Target, a ferritin-like domain-containing protein: MADKTLNDLFYETLKDIYYAERQILKALPKMARAAQDEKLKEAFKAHKDETEGQIDRLKQVFEIIGKRAQGKTCDAIEGIISEGEEIMEEFKGTSALDAGLLAAAQAVEHYEISRYGTLCAWAEQLGMKDAAKLLKETLAEESATDEKLTGLAKTAVNSAAQKAA

Starting design, an 86-residue minibinder: GISLRRAKKMLRNTAEFVEKTPEEMVIDDIEIVIEDIDGELRDDPGNPDNDELRRIRRELKKLLALVIAGKITKKEIHDWIMRIVN

Structure prediction before any mutation:
Amino acid sequence: MADKTLNDLFYETLKDIYYAERQILKALPKMARAAQDEKLKEAFKAHKDETEGQIDRLKQVFEIIGKRAQGKTCDAIEGIISEGEEIMEEFKGTSALDAGLLAAAQAVEHYEISRYGTLCAWAEQLGMKDAAKLLKETLAEESATDEKLTGLAKTAVNSAAQKAA
Amino acid sequence: GISLRRAKKMLRNTAEFVEKTPEEMVIDDIEIVIEDIDGELRDDPGNPDNDELRRIRRELKKLLALVIAGKITKKEIHDWIMRIVN
């Protein structure tokens, strides 16, 4: 640890988010199938396509820093996804399911917003302008997805869950 | 580190998605588990599951060599992983 630098921390965190994006990609079709509201289903399907692009963008960031694209187990994302899976099972067939899926999805988005925001700041500090530009594109996409999910919650999904029965 | 149960769960997940996953990402998935096992063996040498973790690591290294060499199909990768975890 004494010899580790900001460059090392950036690389370790990049591996972490690369793994996380691949786990999110696997989870999104499952969430789309579970969702009952059609706008929520479409949001999950659209975000799957965005996530594929974000994984490709991460490969470009690895190339910029001269490193092989590789992942590292991300305990945080696994915990968040696991909690979402528990909600899908426990609330299956109920009017509250979509509210739970939205909450799980927004937990994922805020984790990504935090991670990409940090990576952007570190890339700028390290003088890696091309990497920072790529990471900012993903940060903007995740922020927009979070805003879209908030909008879905406010318009219909949470109200439907409350009116159950 | 990684528990034996979690290592097997990660491998079952890899097997489930192998047909839909580009080869380079399958390689990365296998390497991740190997690295996590190495960490567990280093950090908790007294773990009673370590003999099984060493067995899994040996099998994964053999599998990885075949995947990198292009000498194994995705179905064979799936079946090999399932033999490892069962």

The site spanned several target helices and an adjoining loop. Tyr18, Tyr19, Arg22, Gln23, Lys26 and Lys30 lined one helical stretch, and Ile55, Asp56 and Lys59 another. The loop ran from Arg68 to Cys74, followed by a helix bearing Asp75, Glu78, Ser82 and Glu85. The binder faced this surface with its first two helices.

All structures and binding outcomes here were predicted by computer, not measured. Each variant was made from, and compared with, the best design so far, called the baseline. Mutations always refer to the binder.

## Variant 1: N13Y

N13Y was predicted to diminish binding. Asn13, in the binder's first helix, had formed a hydrogen bond with target Gln23, whereas tyrosine lay against target Lys26 instead. The new packing apparently did not make up for the lost polar pairing, and Asn13 stayed.

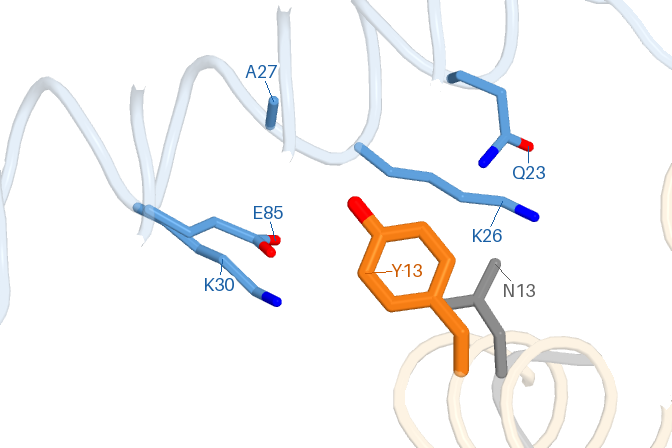
N13Y near target Gln23, Lys26 and Lys30, with the old side chain in gray, the new one in orange and target residues in blue. Each close-up shows one of several predicted models, with close polar atoms joined by dashes; the text counts only contacts that most of the models share.

## Variant 2: E35R

Predicted binding was stronger with E35R, which became the baseline. Glu35, in the binder's second helix, had only grazed target Gln70. Arginine reached the loop and hydrogen-bonded to the backbone of Gly71, although it also came near the like-charged Arg68. A long hydrogen-bond donor may suit this loop better than a carboxylate, which cannot donate to a backbone carbonyl.

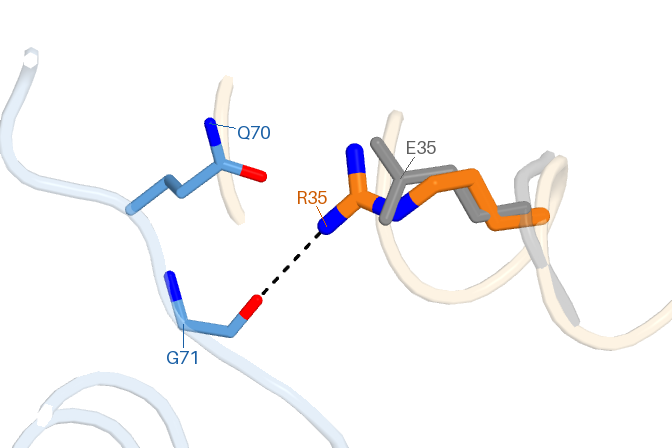
E35R beside target Gln70 and Gly71.

## Variant 3: L53F

L53F was predicted to be neutral and was not kept. Position 53 lay in the binder's third helix, where neither leucine nor the larger phenylalanine made lasting contact with the target.

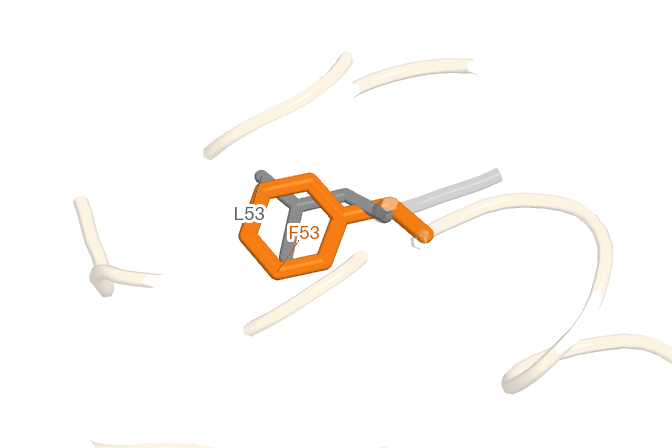
L53F, with no target residue near enough to show.

## Variant 4: E24K

The E24K variant was expected to be a much weaker binder and was dropped. Glu24, in the binder's second helix, had formed a salt bridge with target Lys59. With lysine there, the complex could not be modelled reliably. The likely cause was that an attraction had become a repulsion between positive side chains.

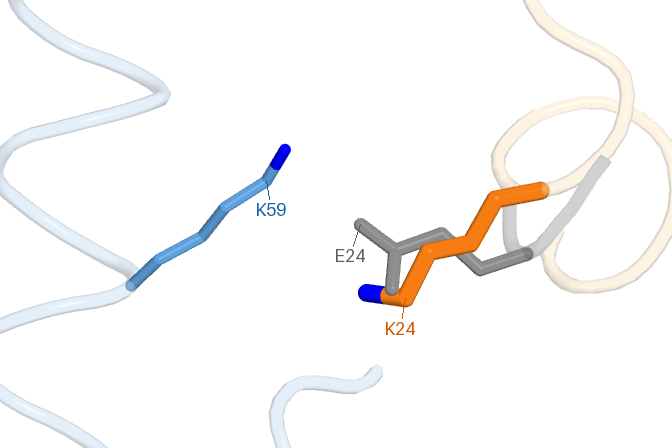
E24K next to target Lys59.

## Variant 5: R6E

R6E was predicted to diminish binding sharply, so the baseline stood. Arg6, in the binder's first helix, had been salt-bridged to target Asp75 and Glu78, and the variant yielded no dependable binding pose. Glutamate would both remove that pairing and bring negative charge to an acidic patch, effects this variant alone could not separate.

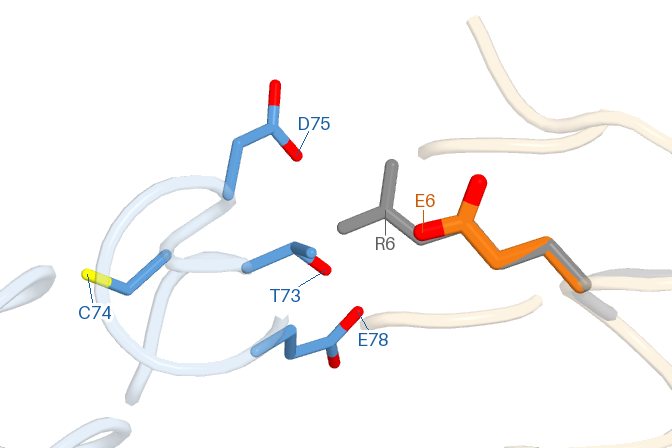
R6E laid onto the earlier design's pose, near target Thr73, Asp75 and Glu78.

## Variant 6: K75R

Predicted binding was essentially unchanged by K75R, and it was set aside. The swap preserved the positive charge at a position in the binder's fourth helix that had no persistent target contact before or after.

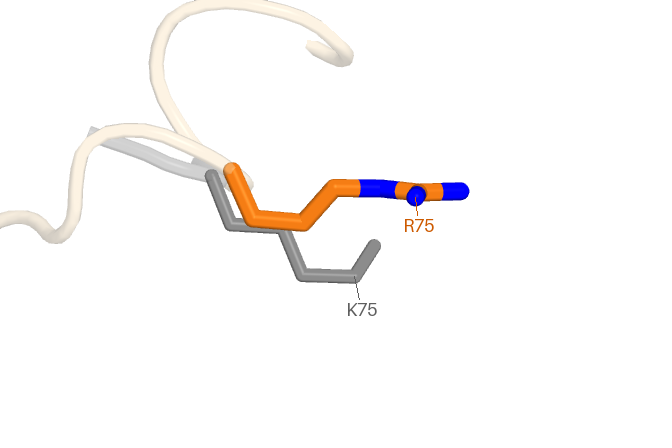
K75R, with no target residue in drawing range.

## Variant 7: R5K

R5K was also predicted to be neutral and was not adopted. Although it sat beside Arg6 in the binder's first helix, neither Arg5 nor its replacement engaged the target consistently. Neighbors in a helix point in different directions, so they can have very different roles.

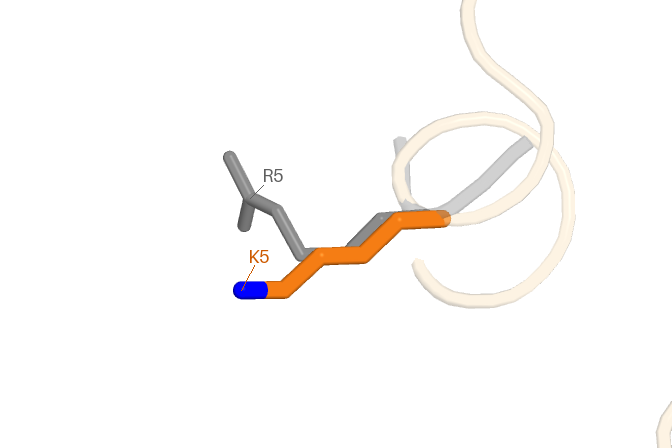
R5K, with no target residue close by.

## Variant 8: R6Q

The R6Q variant was expected to bind about as well as the baseline, which kept Arg6. Glutamine gave up the salt bridges to target Asp75 and Glu78 and formed no stable contact in their place. That pairing therefore seemed dispensable, and the large predicted loss with R6E more probably came from placing an acid against acids.

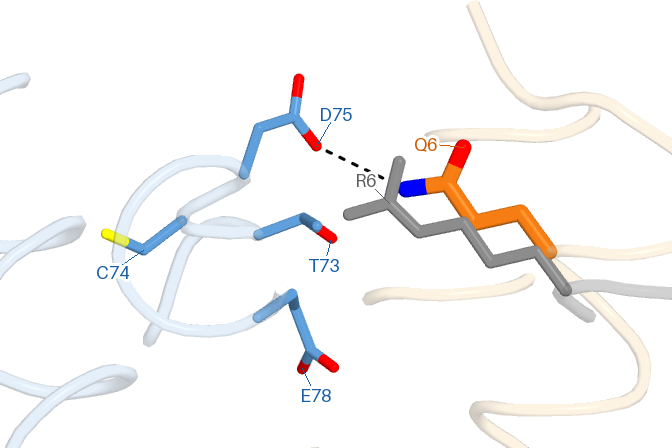
R6Q near target Thr73, Asp75 and Glu78.

## Variant 9: D28R

D28R was predicted to be strongly deleterious and was discarded. Asp28, in the binder's second helix, had tied a target helix and the loop together, forming a salt bridge with Arg22, resting against Gln70 and hydrogen-bonding to the Gly71 backbone. The arginine variant could not be placed with confidence. A bulky, positive side chain probably crowded this spot and repelled Arg22.

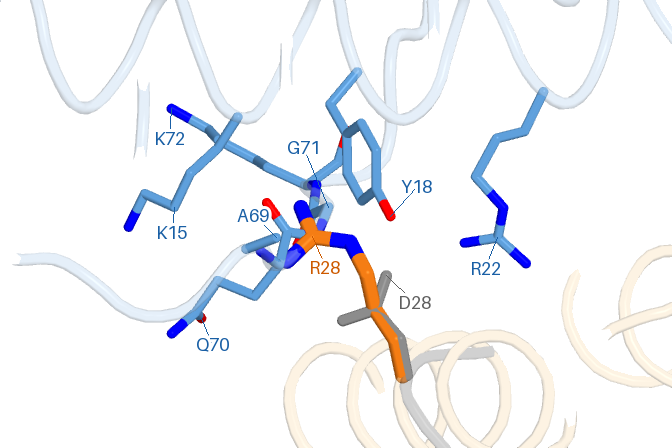
D28R laid onto the earlier design's pose, among target Tyr18, Arg22, Gln70 and Gly71.

## Variant 10: D29T

With D29T, predicted binding was far weaker, and Asp29 was retained. In the baseline this second-helix aspartate had paired with both Arg22 and Lys26 of the target, while the threonine variant gave no reliable complex. Threonine is small and polar but uncharged, which suggested that the negative charge mattered here. Its branched side chain also suits helices rather poorly.

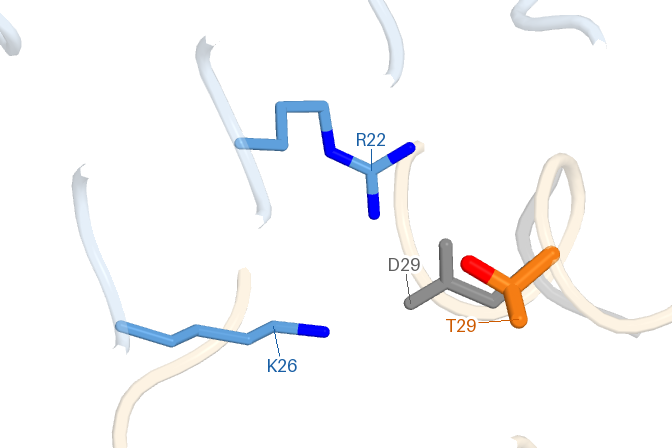
D29T laid onto the earlier design's pose, facing target Arg22 and Lys26.

## Variant 11: K9Y and E24R

Together, K9Y and E24R were predicted to diminish binding greatly, and neither was kept. Binder Lys9, in the first helix, had formed a salt bridge with target Glu85, as binder Glu24 had with target Lys59. No trustworthy pose remained after the changes. The earlier E24K result suggested that a positive charge at position 24 could account for the loss, so the effect of Tyr9 remained unknown.

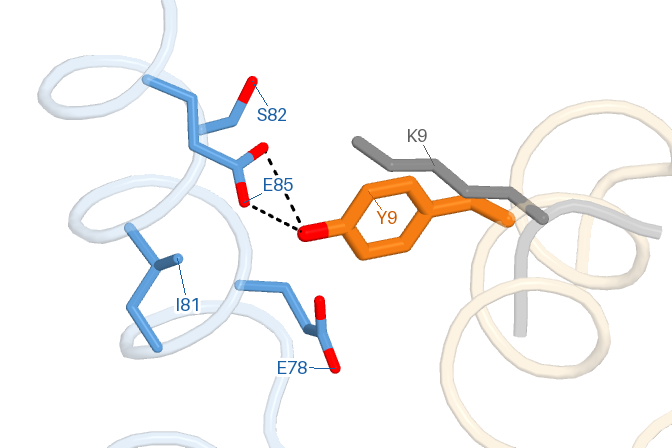
K9Y near target Glu78, Ile81, Ser82 and Glu85.

## Variant 12: K20E and E24D

The variant carrying K20E and E24D was expected to be a stronger binder and became the baseline. Position 20, in a binder loop, had no regular target contact with either residue, and Asp24 kept the salt bridge to target Lys59.

The contacts thus did not explain the gain. The shorter acid may have fitted better, or the added negative charge may have suited the basic target surface, but neither mutation was tried alone.

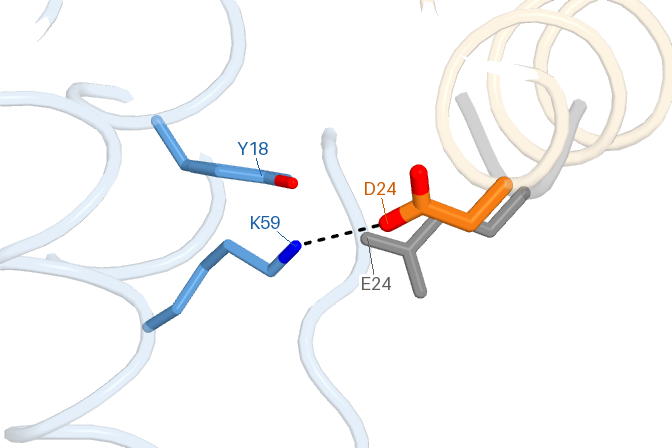
E24D beside target Tyr18 and Lys59.

## Variant 13: M25Q

M25Q left predicted binding about the same and was not carried forward. Met25, in the binder's second helix, had packed against target Arg22 and Ile55, with a backbone hydrogen bond to Arg22. Glutamine preserved the interactions with Arg22 but lost Ile55, so a hydrophobic side chain did not appear necessary here.

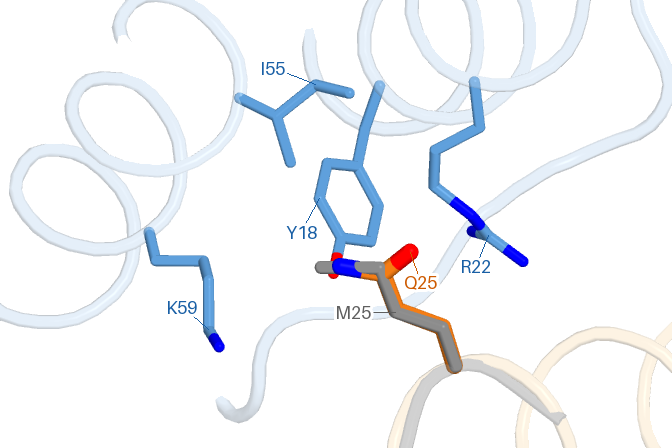
M25Q among target Tyr18, Arg22, Ile55 and Lys59.

## Variant 14: F17E

Predicted binding fell steeply with F17E, and the baseline kept Phe17. This first-helix ring had lain against target Lys26 and Lys30. Glutamate still touched Lys26 but formed no salt bridge and lost Lys30, and the hydrogen bond from binder Asn13 to target Gln23 disappeared too. Lysines have long hydrocarbon stems, and these seemed better served by a broad aromatic face than by an opposite charge.

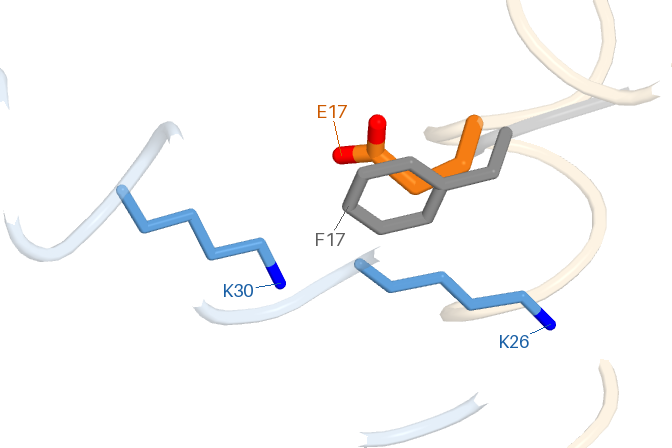
F17E against target Lys26 and Lys30.

## Variant 15: D28V

The D28V variant was expected to be a far weaker binder and was rejected. Valine could reproduce neither the salt bridge from Asp28 to target Arg22 nor its hydrogen bond to the Gly71 backbone, and no credible pose emerged. Since a small, uncharged residue also fared badly, bulk and repulsion were probably not the whole explanation for D28R. The carboxylate itself appeared to be needed.

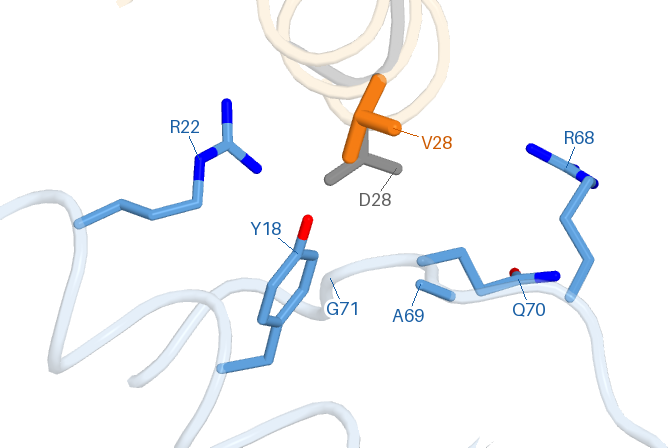
D28V laid onto the earlier design's pose, near target Arg22, Arg68, Gln70 and Gly71.

## Variant 16: K61R

K61R was predicted to have no appreciable effect on binding, so Lys61 remained. Both basic residues stayed clear of sustained target contact at this position in the binder's third helix.

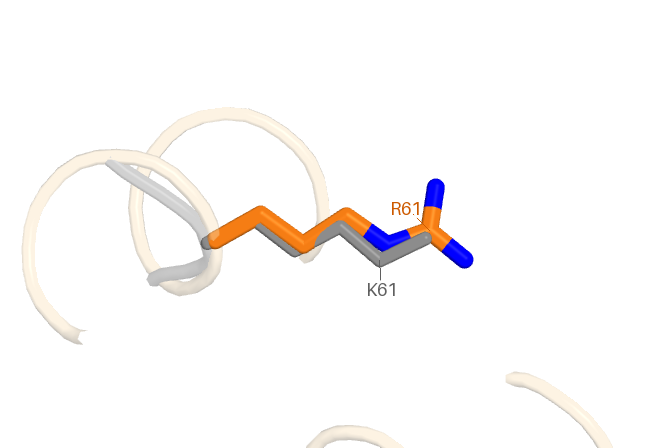
K61R, with no target residue near enough to draw.

## Variant 17: M25E

M25E was predicted to boost binding and gave a new baseline. Glutamate kept the backbone hydrogen bond and packing that Met25 had made with target Arg22. It exchanged the Ile55 contact for packing and a salt bridge with Lys59, despite approaching the acidic Asp56. Elsewhere, binder Asp28 gained packing against target Arg22, and binder Arg35 was no longer close to target Arg68.

Glutamine, similar in shape but uncharged, had been neutral, so the gain most plausibly came from the negative charge.

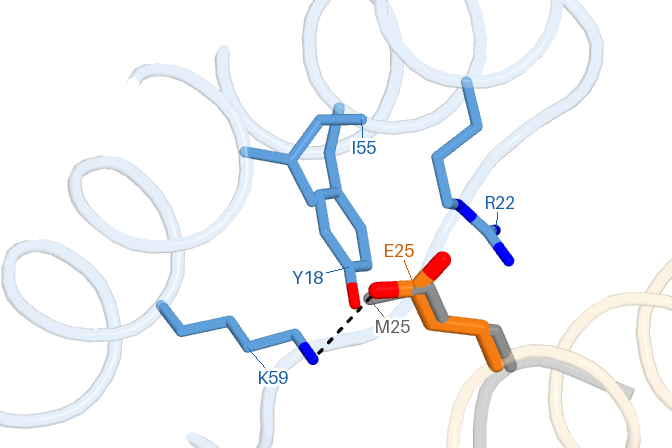
M25E among target Tyr18, Arg22, Ile55 and Lys59.

## Variant 18: R35K

R35K was predicted to be neutral, and Arg35 stayed. Arginine had rested against target Gln70 and hydrogen-bonded to the Gly71 backbone, while lysine did neither and sat near the positive Arg68. The contacts did not explain why this cost so little. The earlier gain from E35R may have owed more to removing glutamate, or to having a long basic side chain, than to that particular hydrogen bond.

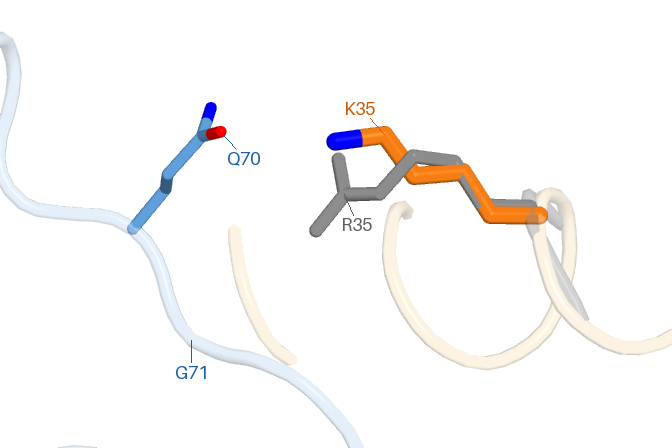
R35K beside target Gln70 and Gly71.

## The resulting design

The best design overall was variant 17, which carried K20E, E24D, M25E and E35R. Its predicted binding was much stronger than that of the starting design, and its interface was modelled with confidence.

Final sequence: GISLRRAKKMLRNTAEFVEETPEDEVIDDIEIVIRDIDGELRDDPGNPDNDELRRIRRELKKLLALVIAGKITKKEIHDWIMRIVN

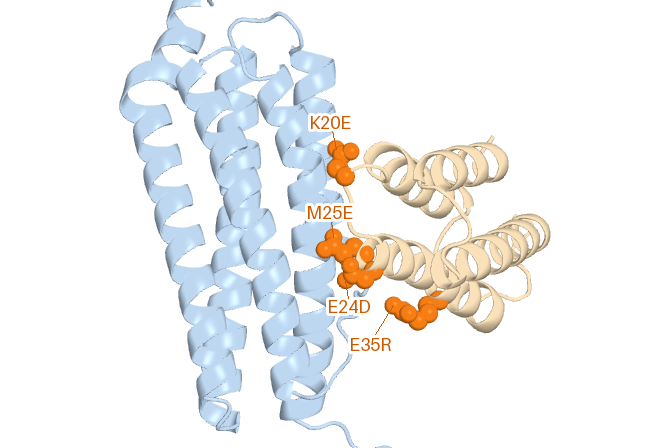
The whole final complex, with the target in pale blue, the binder in pale orange and side chains that differ from the start as orange spheres.

## What the predictions favored

Above all, the predictions favored an acidic second helix facing the target's Arg22, Lys26 and Lys59. Binder Asp28 linked Arg22 to the loop, Asp29 paired with Arg22 and Lys26, and acids at 24 and 25 met Lys59. Along the loop, arginine was preferred to glutamate at binder position 35, and lysine did about as well as arginine.

In the first helix, the predictions favored the aromatic Phe17 against the target's lysines and the small, polar Asn13 opposite target Gln23. Position 6 accepted either arginine or glutamine. Binder Lys9, Met10, Glu16, Glu31, Ile32 and Asp36 also touched the target but were never tested individually. Swaps at positions 5, 53, 61 and 75, which lacked stable contacts, made no predicted difference.

The changes to avoid, by these predictions, were a positive charge at 24, loss of the aspartate at 28 or 29, an acid at 6 or 17, and a bulky ring at 13.